# Side-chain swaps in a minibinder for a VapC family toxin

The target is a type II toxin-antitoxin system VapC family toxin from Bacteria candidate phyla.

Target sequence: MGEIEVRILATLRKYHFVGVDTMGFIYHFEKNENYQPFTTVLFDSIESGAIKAVTSIITLLEVLVRPKKERNKHLVEEYKFLLQTFPNLEMVSLDEKTADIASSLRAEYNIKTGDAFQVASSILAGAKAFVTNEPSLKRIDRLDIIIMKEVLGI

Starting binder: DDEIIEEVFEILRAYAKTGDMERLLRQLEALAKRSPIVREALEVAQAEHAEAGGGFRTRRAQLRFIRRLLEIFRRRAEEEERRRRRR

Computed backbone of the complex, before any changes:
Amino acid sequence: MGEIEVRILATLRKYHFVGVDTMGFIYHFEKNENYQPFTTVLFDSIESGAIKAVTSIITLLEVLVRPKKERNKHLVEEYKFLLQTFPNLEMVSLDEKTADIASSLRAEYNIKTGDAFQVASSILAGAKAFVTNEPSLKRIDRLDIIIMKEVLGI
Amino acid sequence: DDEIIEEVFEILRAYAKTGDMERLLRQLEALAKRSPIVREALEVAQAEHAEAGGGFRTRRAQLRFIRRLLEIFRRRAEEEERRRRRR
């Protein structure tokens, strides 16, 4: 295990339950060269049960955009299956309680609607941290914010 | 082809609802008789899974196999599409 992988694992081990932003999934599915070291450790940890994860249904919306633009029916169905069945991963719908929390986040921190729903979904589910690559979210003090590029040192 | 891809995902959707791995394998084996791409993906995925010491006792092991099968199937389907378009 390399030095960077040890650092990533040490960061994630602090938490039993994390929220995961859309970009965590996109970087993982597309095998992004810069972020794959992080997403590999993250998703291996979720698969094994070392941590649990939650994400908003907005993740499904966002991961399907590019395959649908490319008319790639195979990838559309593959991503649906992966998100539906991935072990120890919960994908939560949006409801009135989520919208209420998301509106408070937007009012206090002036963040985008999609980010607000992702963070709100994590808070409601009881996640202890939120994994993202959006630095502006660090101002949120309702849970710990893990910035992927900061952990990677890029 | 689109019809084979649709059949693969119908099998997978049924698995997602039922967890019935035996039925999934049986249906994929039947489809493999009609599709060289499915046959190759199934054979490679089964060989790799067995070499890694994997079985199908746990949901985790089943899903790991299925994920690998889908990756192989996608690559092979894309290669066949490129080959067909050159003709």

All structures and binding effects here come from computer predictions, not laboratory measurements.

## Round 1: L70T

With L70T, computed binding went down. The leucine, on the binder's fourth helix, had rested against the target's E78 and F81, whereas threonine reached only E78. Shorter and more polar, it probably left the aromatic ring less well covered. A new salt bridge from binder D2 to target K73 did not make up the difference.

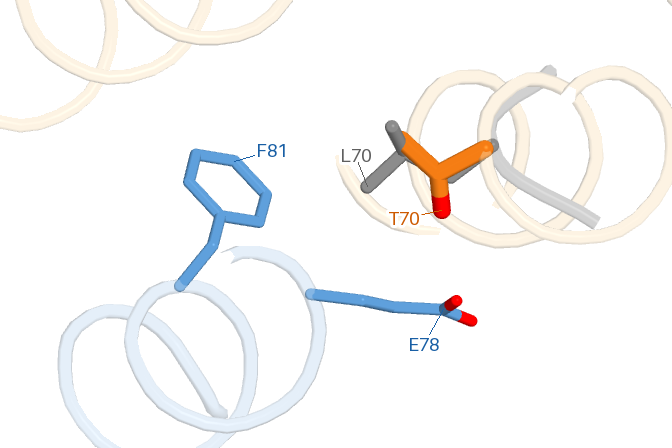
L70T beside target E78 and F81, with the old side chain in gray, the new one in orange and target residues in blue. Only one of the repeated predictions is pictured each time, with dashes for its possible hydrogen bonds; a bond that most other predictions lack is treated as absent in the text.

## Round 2: E6D/R76L

E6D/R76L outperformed the starting design in silico and became the running best. On the binder's first helix, E6 had lacked a stable partner, but the shorter aspartate formed a salt bridge with target K73. Position 76, on the fourth helix, made no lasting target contact as arginine or leucine. The new charge pair is a plausible explanation, though neither swap was tested alone.

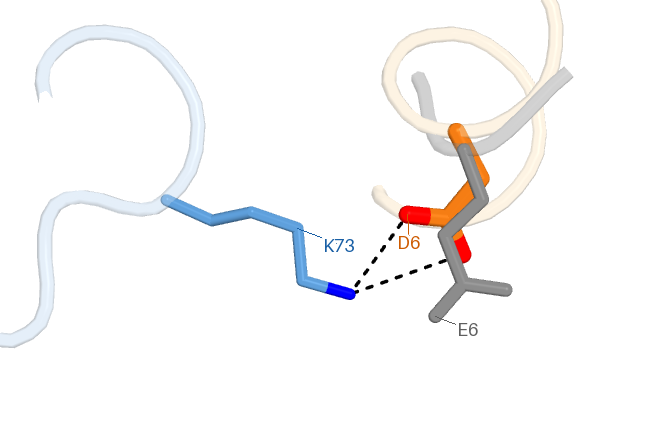
E6D with the target's K73.

## Round 3: R67F/L70Y

R67F/L70Y sent computed binding sharply down, and the binder could no longer be placed reliably on the target. Its R67 had paired with target E47 and leaned on L82, while its L70 had met E78 and F81. Two rings on neighboring turns of the fourth helix may have crowded the interface, or the lost charge may have mattered; this round could not separate the swaps.

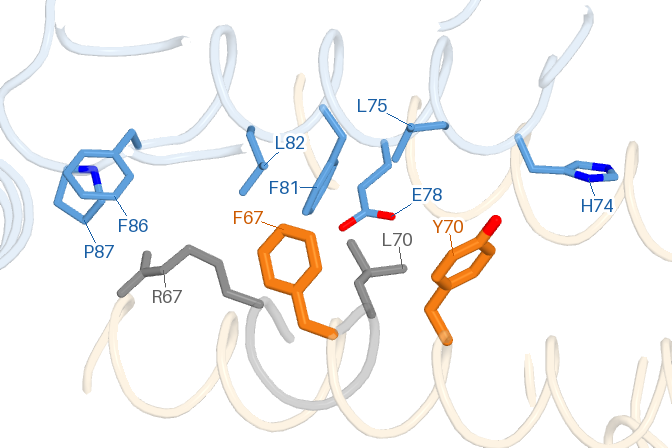
R67F/L70Y near target H74, L75, E78, F81, L82, F86 and P87.

## Round 4: F9L

The F9L variant underperformed the running best in silico by a wide margin. From the first helix, phenylalanine had spanned the target's H74, E77 and E78; leucine missed E78. Binder D2, D6 and A16 picked up contacts, but Y15 and L63 left target F81, and F73 left target H74. The site seems to need a broad ring, beyond simple hydrophobicity.

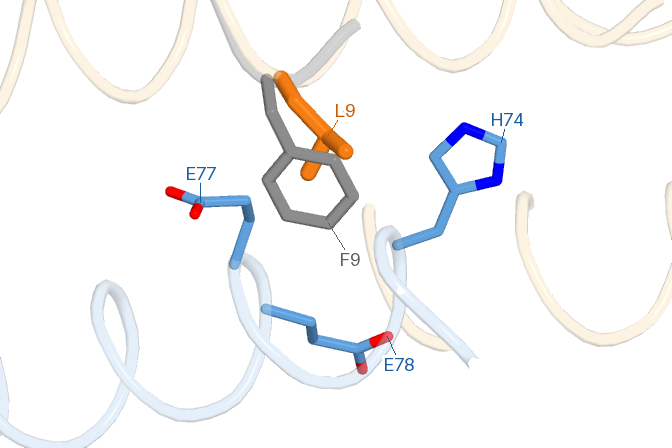
F9L against target H74, E77 and E78.

## Round 5: R87Q

R87Q left computed binding essentially unchanged and was not kept. Neither side chain at the binder's C-terminal tip engaged the target consistently, which likely explains why the charge was dispensable.

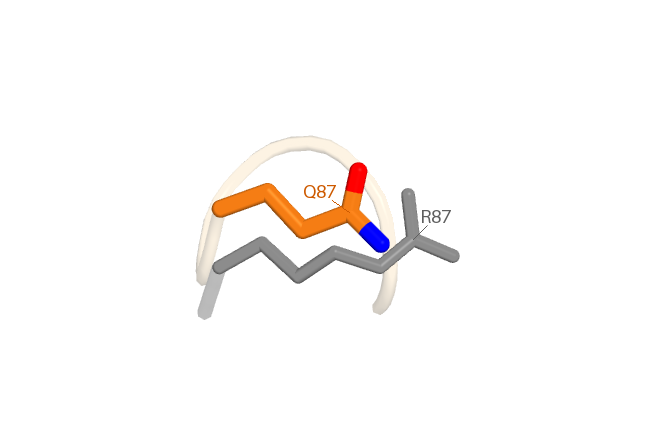
R87Q, with the old binder laid onto the new pose and no target residue near enough to draw.

## Round 6: R74T

Computed binding fell steeply with R74T. This fourth-helix arginine had lain along the target's H74 and L75 and formed a salt bridge with E78, which threonine merely grazed. Binder L63 and F73 also lost their contacts with target F81 and H74, respectively. Arginine offers a long stalk for packing and a positive tip, and losing both probably caused the drop.

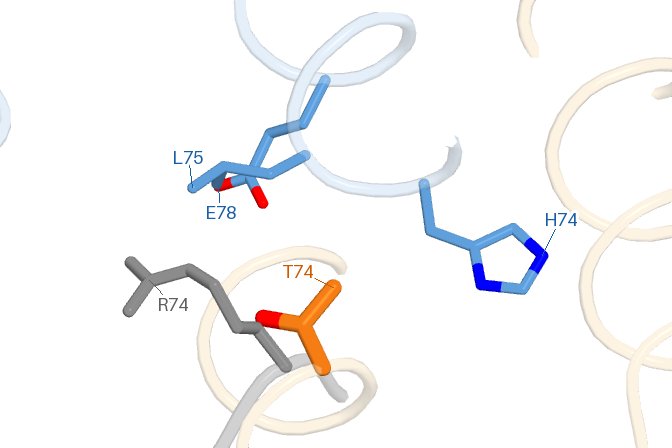
R74T near target H74, L75 and E78.

## Round 7: R74Q

R74Q also fell far short of the running best in silico. Glutamine retained the contact with target H74 but gave up L75 and the E78 salt bridge. Binder A16 reached target F81, while binder L70 slipped off E78 and F73 off H74. A longer neutral side chain was thus no substitute either, suggesting that arginine's charge, full reach or both were needed.

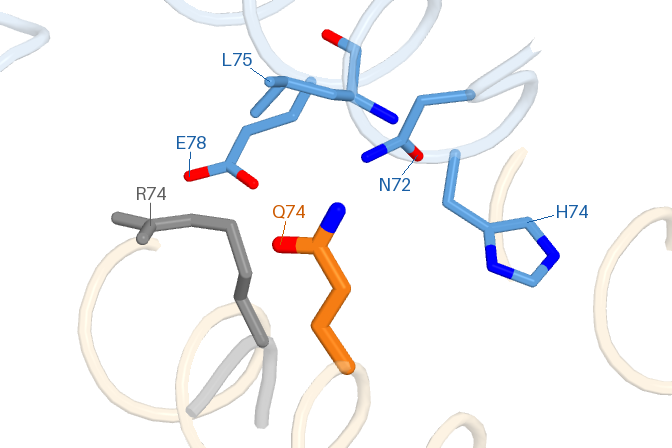
R74Q among target N72, H74, L75 and E78.

## Round 8: R60Y

Under R60Y, computed binding went down heavily. Tyrosine sat against the target's E47 and S48, just as this fourth-helix arginine had, so the contacts do not explain the result. A positive charge near acidic E47 may have helped even without a salt bridge.

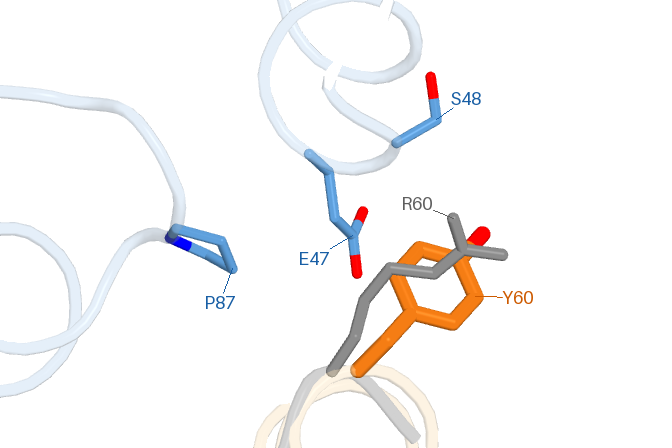
R60Y alongside target E47, S48 and P87.

## Round 9: A77L

A77L raised computed binding and joined E6D/R76L in the running best. Alanine, on the fourth helix, had made no persistent target contact, while leucine extended to the target's H74. Added nonpolar surface against that ring apparently outweighed the losses: binder Y15, F73 and R74 let go of target F81, H74 and L75, respectively.

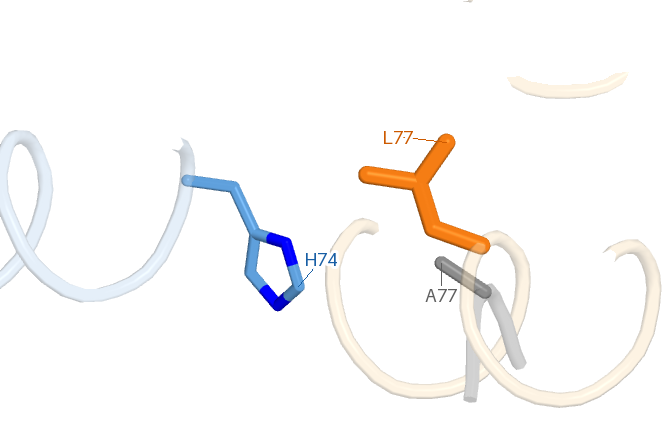
A77L next to the target's H74.

## Round 10: I5L

I5L underperformed the running best in silico. The first-helix isoleucine had touched target H74, and leucine touched both K73 and H74. Binder Y15 and A16 also gained contact with target F81, and binder F73 with H74. These gains leave the decline unexplained, a reminder that touching more residues need not mean fitting better.

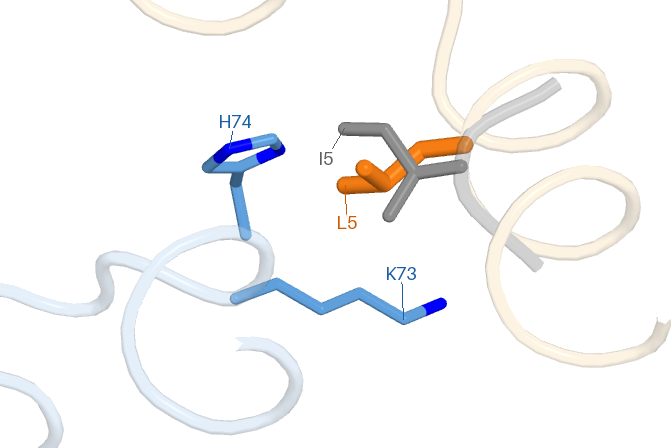
I5L by target K73 and H74.

## Round 11: L12K

Computed binding plunged with L12K, and no trustworthy binding arrangement emerged. The first-helix leucine had nestled against target F81. Lysine's charged tip is costly to shield from water, so it likely suited this hydrophobic patch poorly.

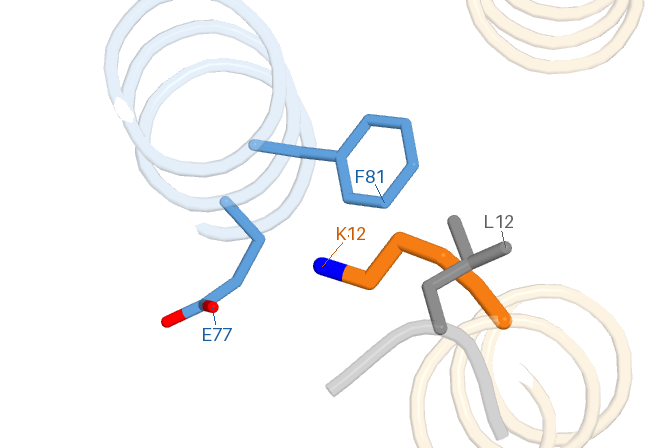
L12K near target E77 and F81.

## Round 12: L70F

In silico, L70F underperformed the running best severely. Phenylalanine met the same target residues as leucine, E78 and F81, but contacts shifted around it. Binder Y15 and A16 gained target F81, and R74 regained L75. Meanwhile, binder I5 left target H74, F9 left E78, and R64 lost its salt bridge to E47.

The ring may have been too bulky for this central spot. With threonine also faring worse, and tyrosine appearing in the unfavorable pair of round 3, leucine looked like the best match in size and character.

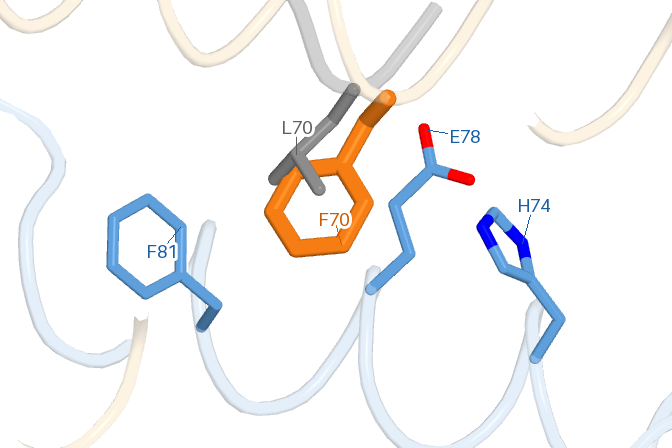
L70F with target H74, E78 and F81.

## Round 13: F73M

F73M pushed computed binding up and was carried into the running best. This fourth-helix phenylalanine had lacked a stable target contact since A77L, whereas methionine settled against target H74. Binder D2 also reached target K73, and binder R74 recovered L75. A flexible chain may fit beside the binder's L77 more easily than a rigid ring.

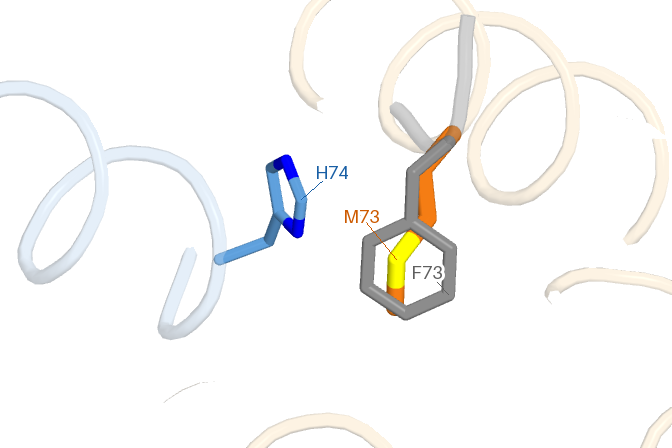
F73M beside the target's H74.

## Round 14: R67H

Computed binding held about level with R67H, so arginine stayed. Histidine gave up the salt bridge to target E47 but kept L82 and F86, added F81 and made a hydrogen bond to T85. These changes may have offset one another, suggesting that this salt bridge was replaceable.

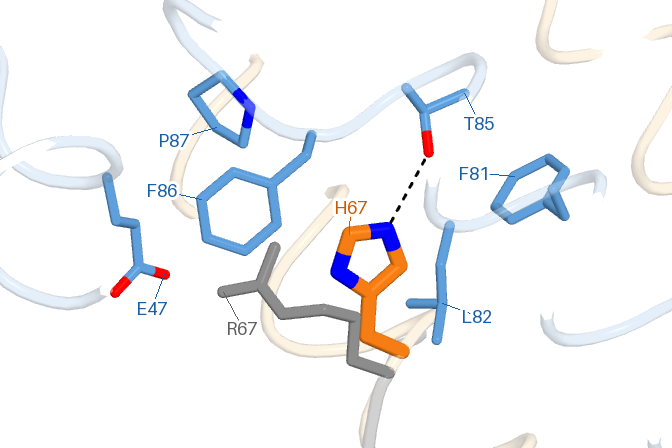
R67H amid target E47, F81, L82, T85, F86 and P87.

## Round 15: F9N

F9N brought a large drop in computed binding. Of the phenylalanine's target partners, H74, E77 and E78, the small, polar asparagine kept only E77. Binder R74 also lost target H74, although Y15 and A16 gained F81. As with leucine, the missing ring surface was the likeliest cause.

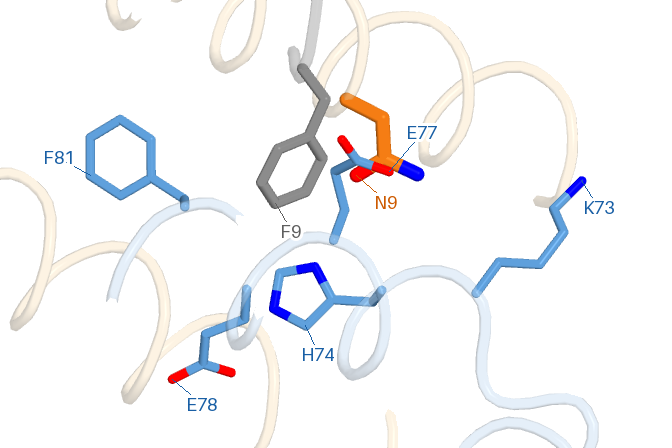
F9N near target K73, H74, E77, E78 and F81.

## Round 16: Q27E

With Q27E, computed binding barely moved, and the running best stood. Position 27, on the binder's second helix, had no regular target contact before or after, so the added charge presumably had little to act on.

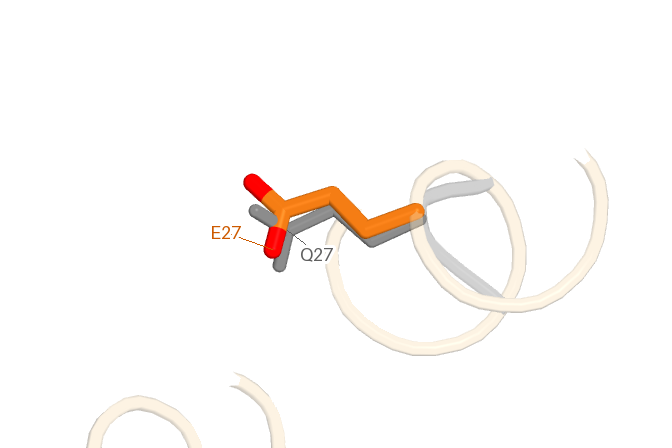
Q27E, with no target residue close enough to show.

## The final design

The best design overall carried E6D/F73M/R76L/A77L. It far outperformed the starting binder in silico, with a confidently predicted interface.

Final binder: DDEIIDEVFEILRAYAKTGDMERLLRQLEALAKRSPIVREALEVAQAEHAEAGGGFRTRRAQLRFIRRLLEIMRRLLEEEERRRRRR

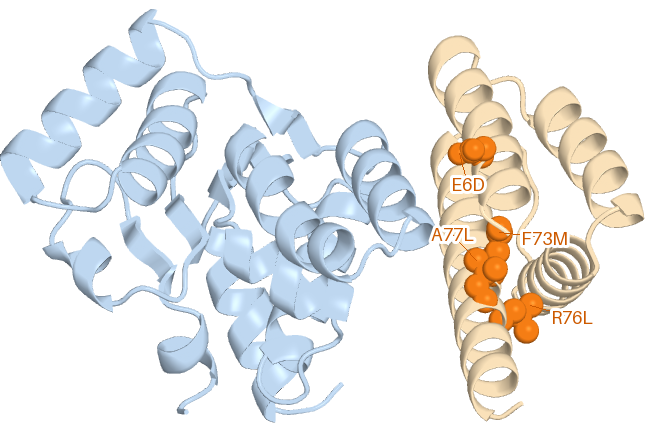
The final complex, with the target in pale blue, the binder in pale orange and side chains that differ from the start as orange spheres.

## What this target wants

The predictions favor a binder whose first and fourth helices cover the target's H74 and F81 with well-fitted nonpolar side chains. Around H74, that means phenylalanine at binder position 9, isoleucine at 5, methionine at 73 and leucine at 77. Around F81, it means leucine at binder positions 12 and 70, alongside the untested L63 and I66.

Charges complete the modelled interface. Arginine is favored at binder position 74, pairing with target E78, and at 60, near E47; position 67 accepts arginine or histidine. Binder D6 pairs with target K73, though its benefit was never separated from R76L. Binder R13, R64 and E71 form untested salt bridges to target E77, E47 and K31, respectively.

The predictions argue against shrinking binder F9, putting lysine at 12, replacing L70 with a small polar residue or a ring, and trading R60 or R74 for the neutral residues tried. The swaps at 27 and 87, away from the interface, offered no computed gain.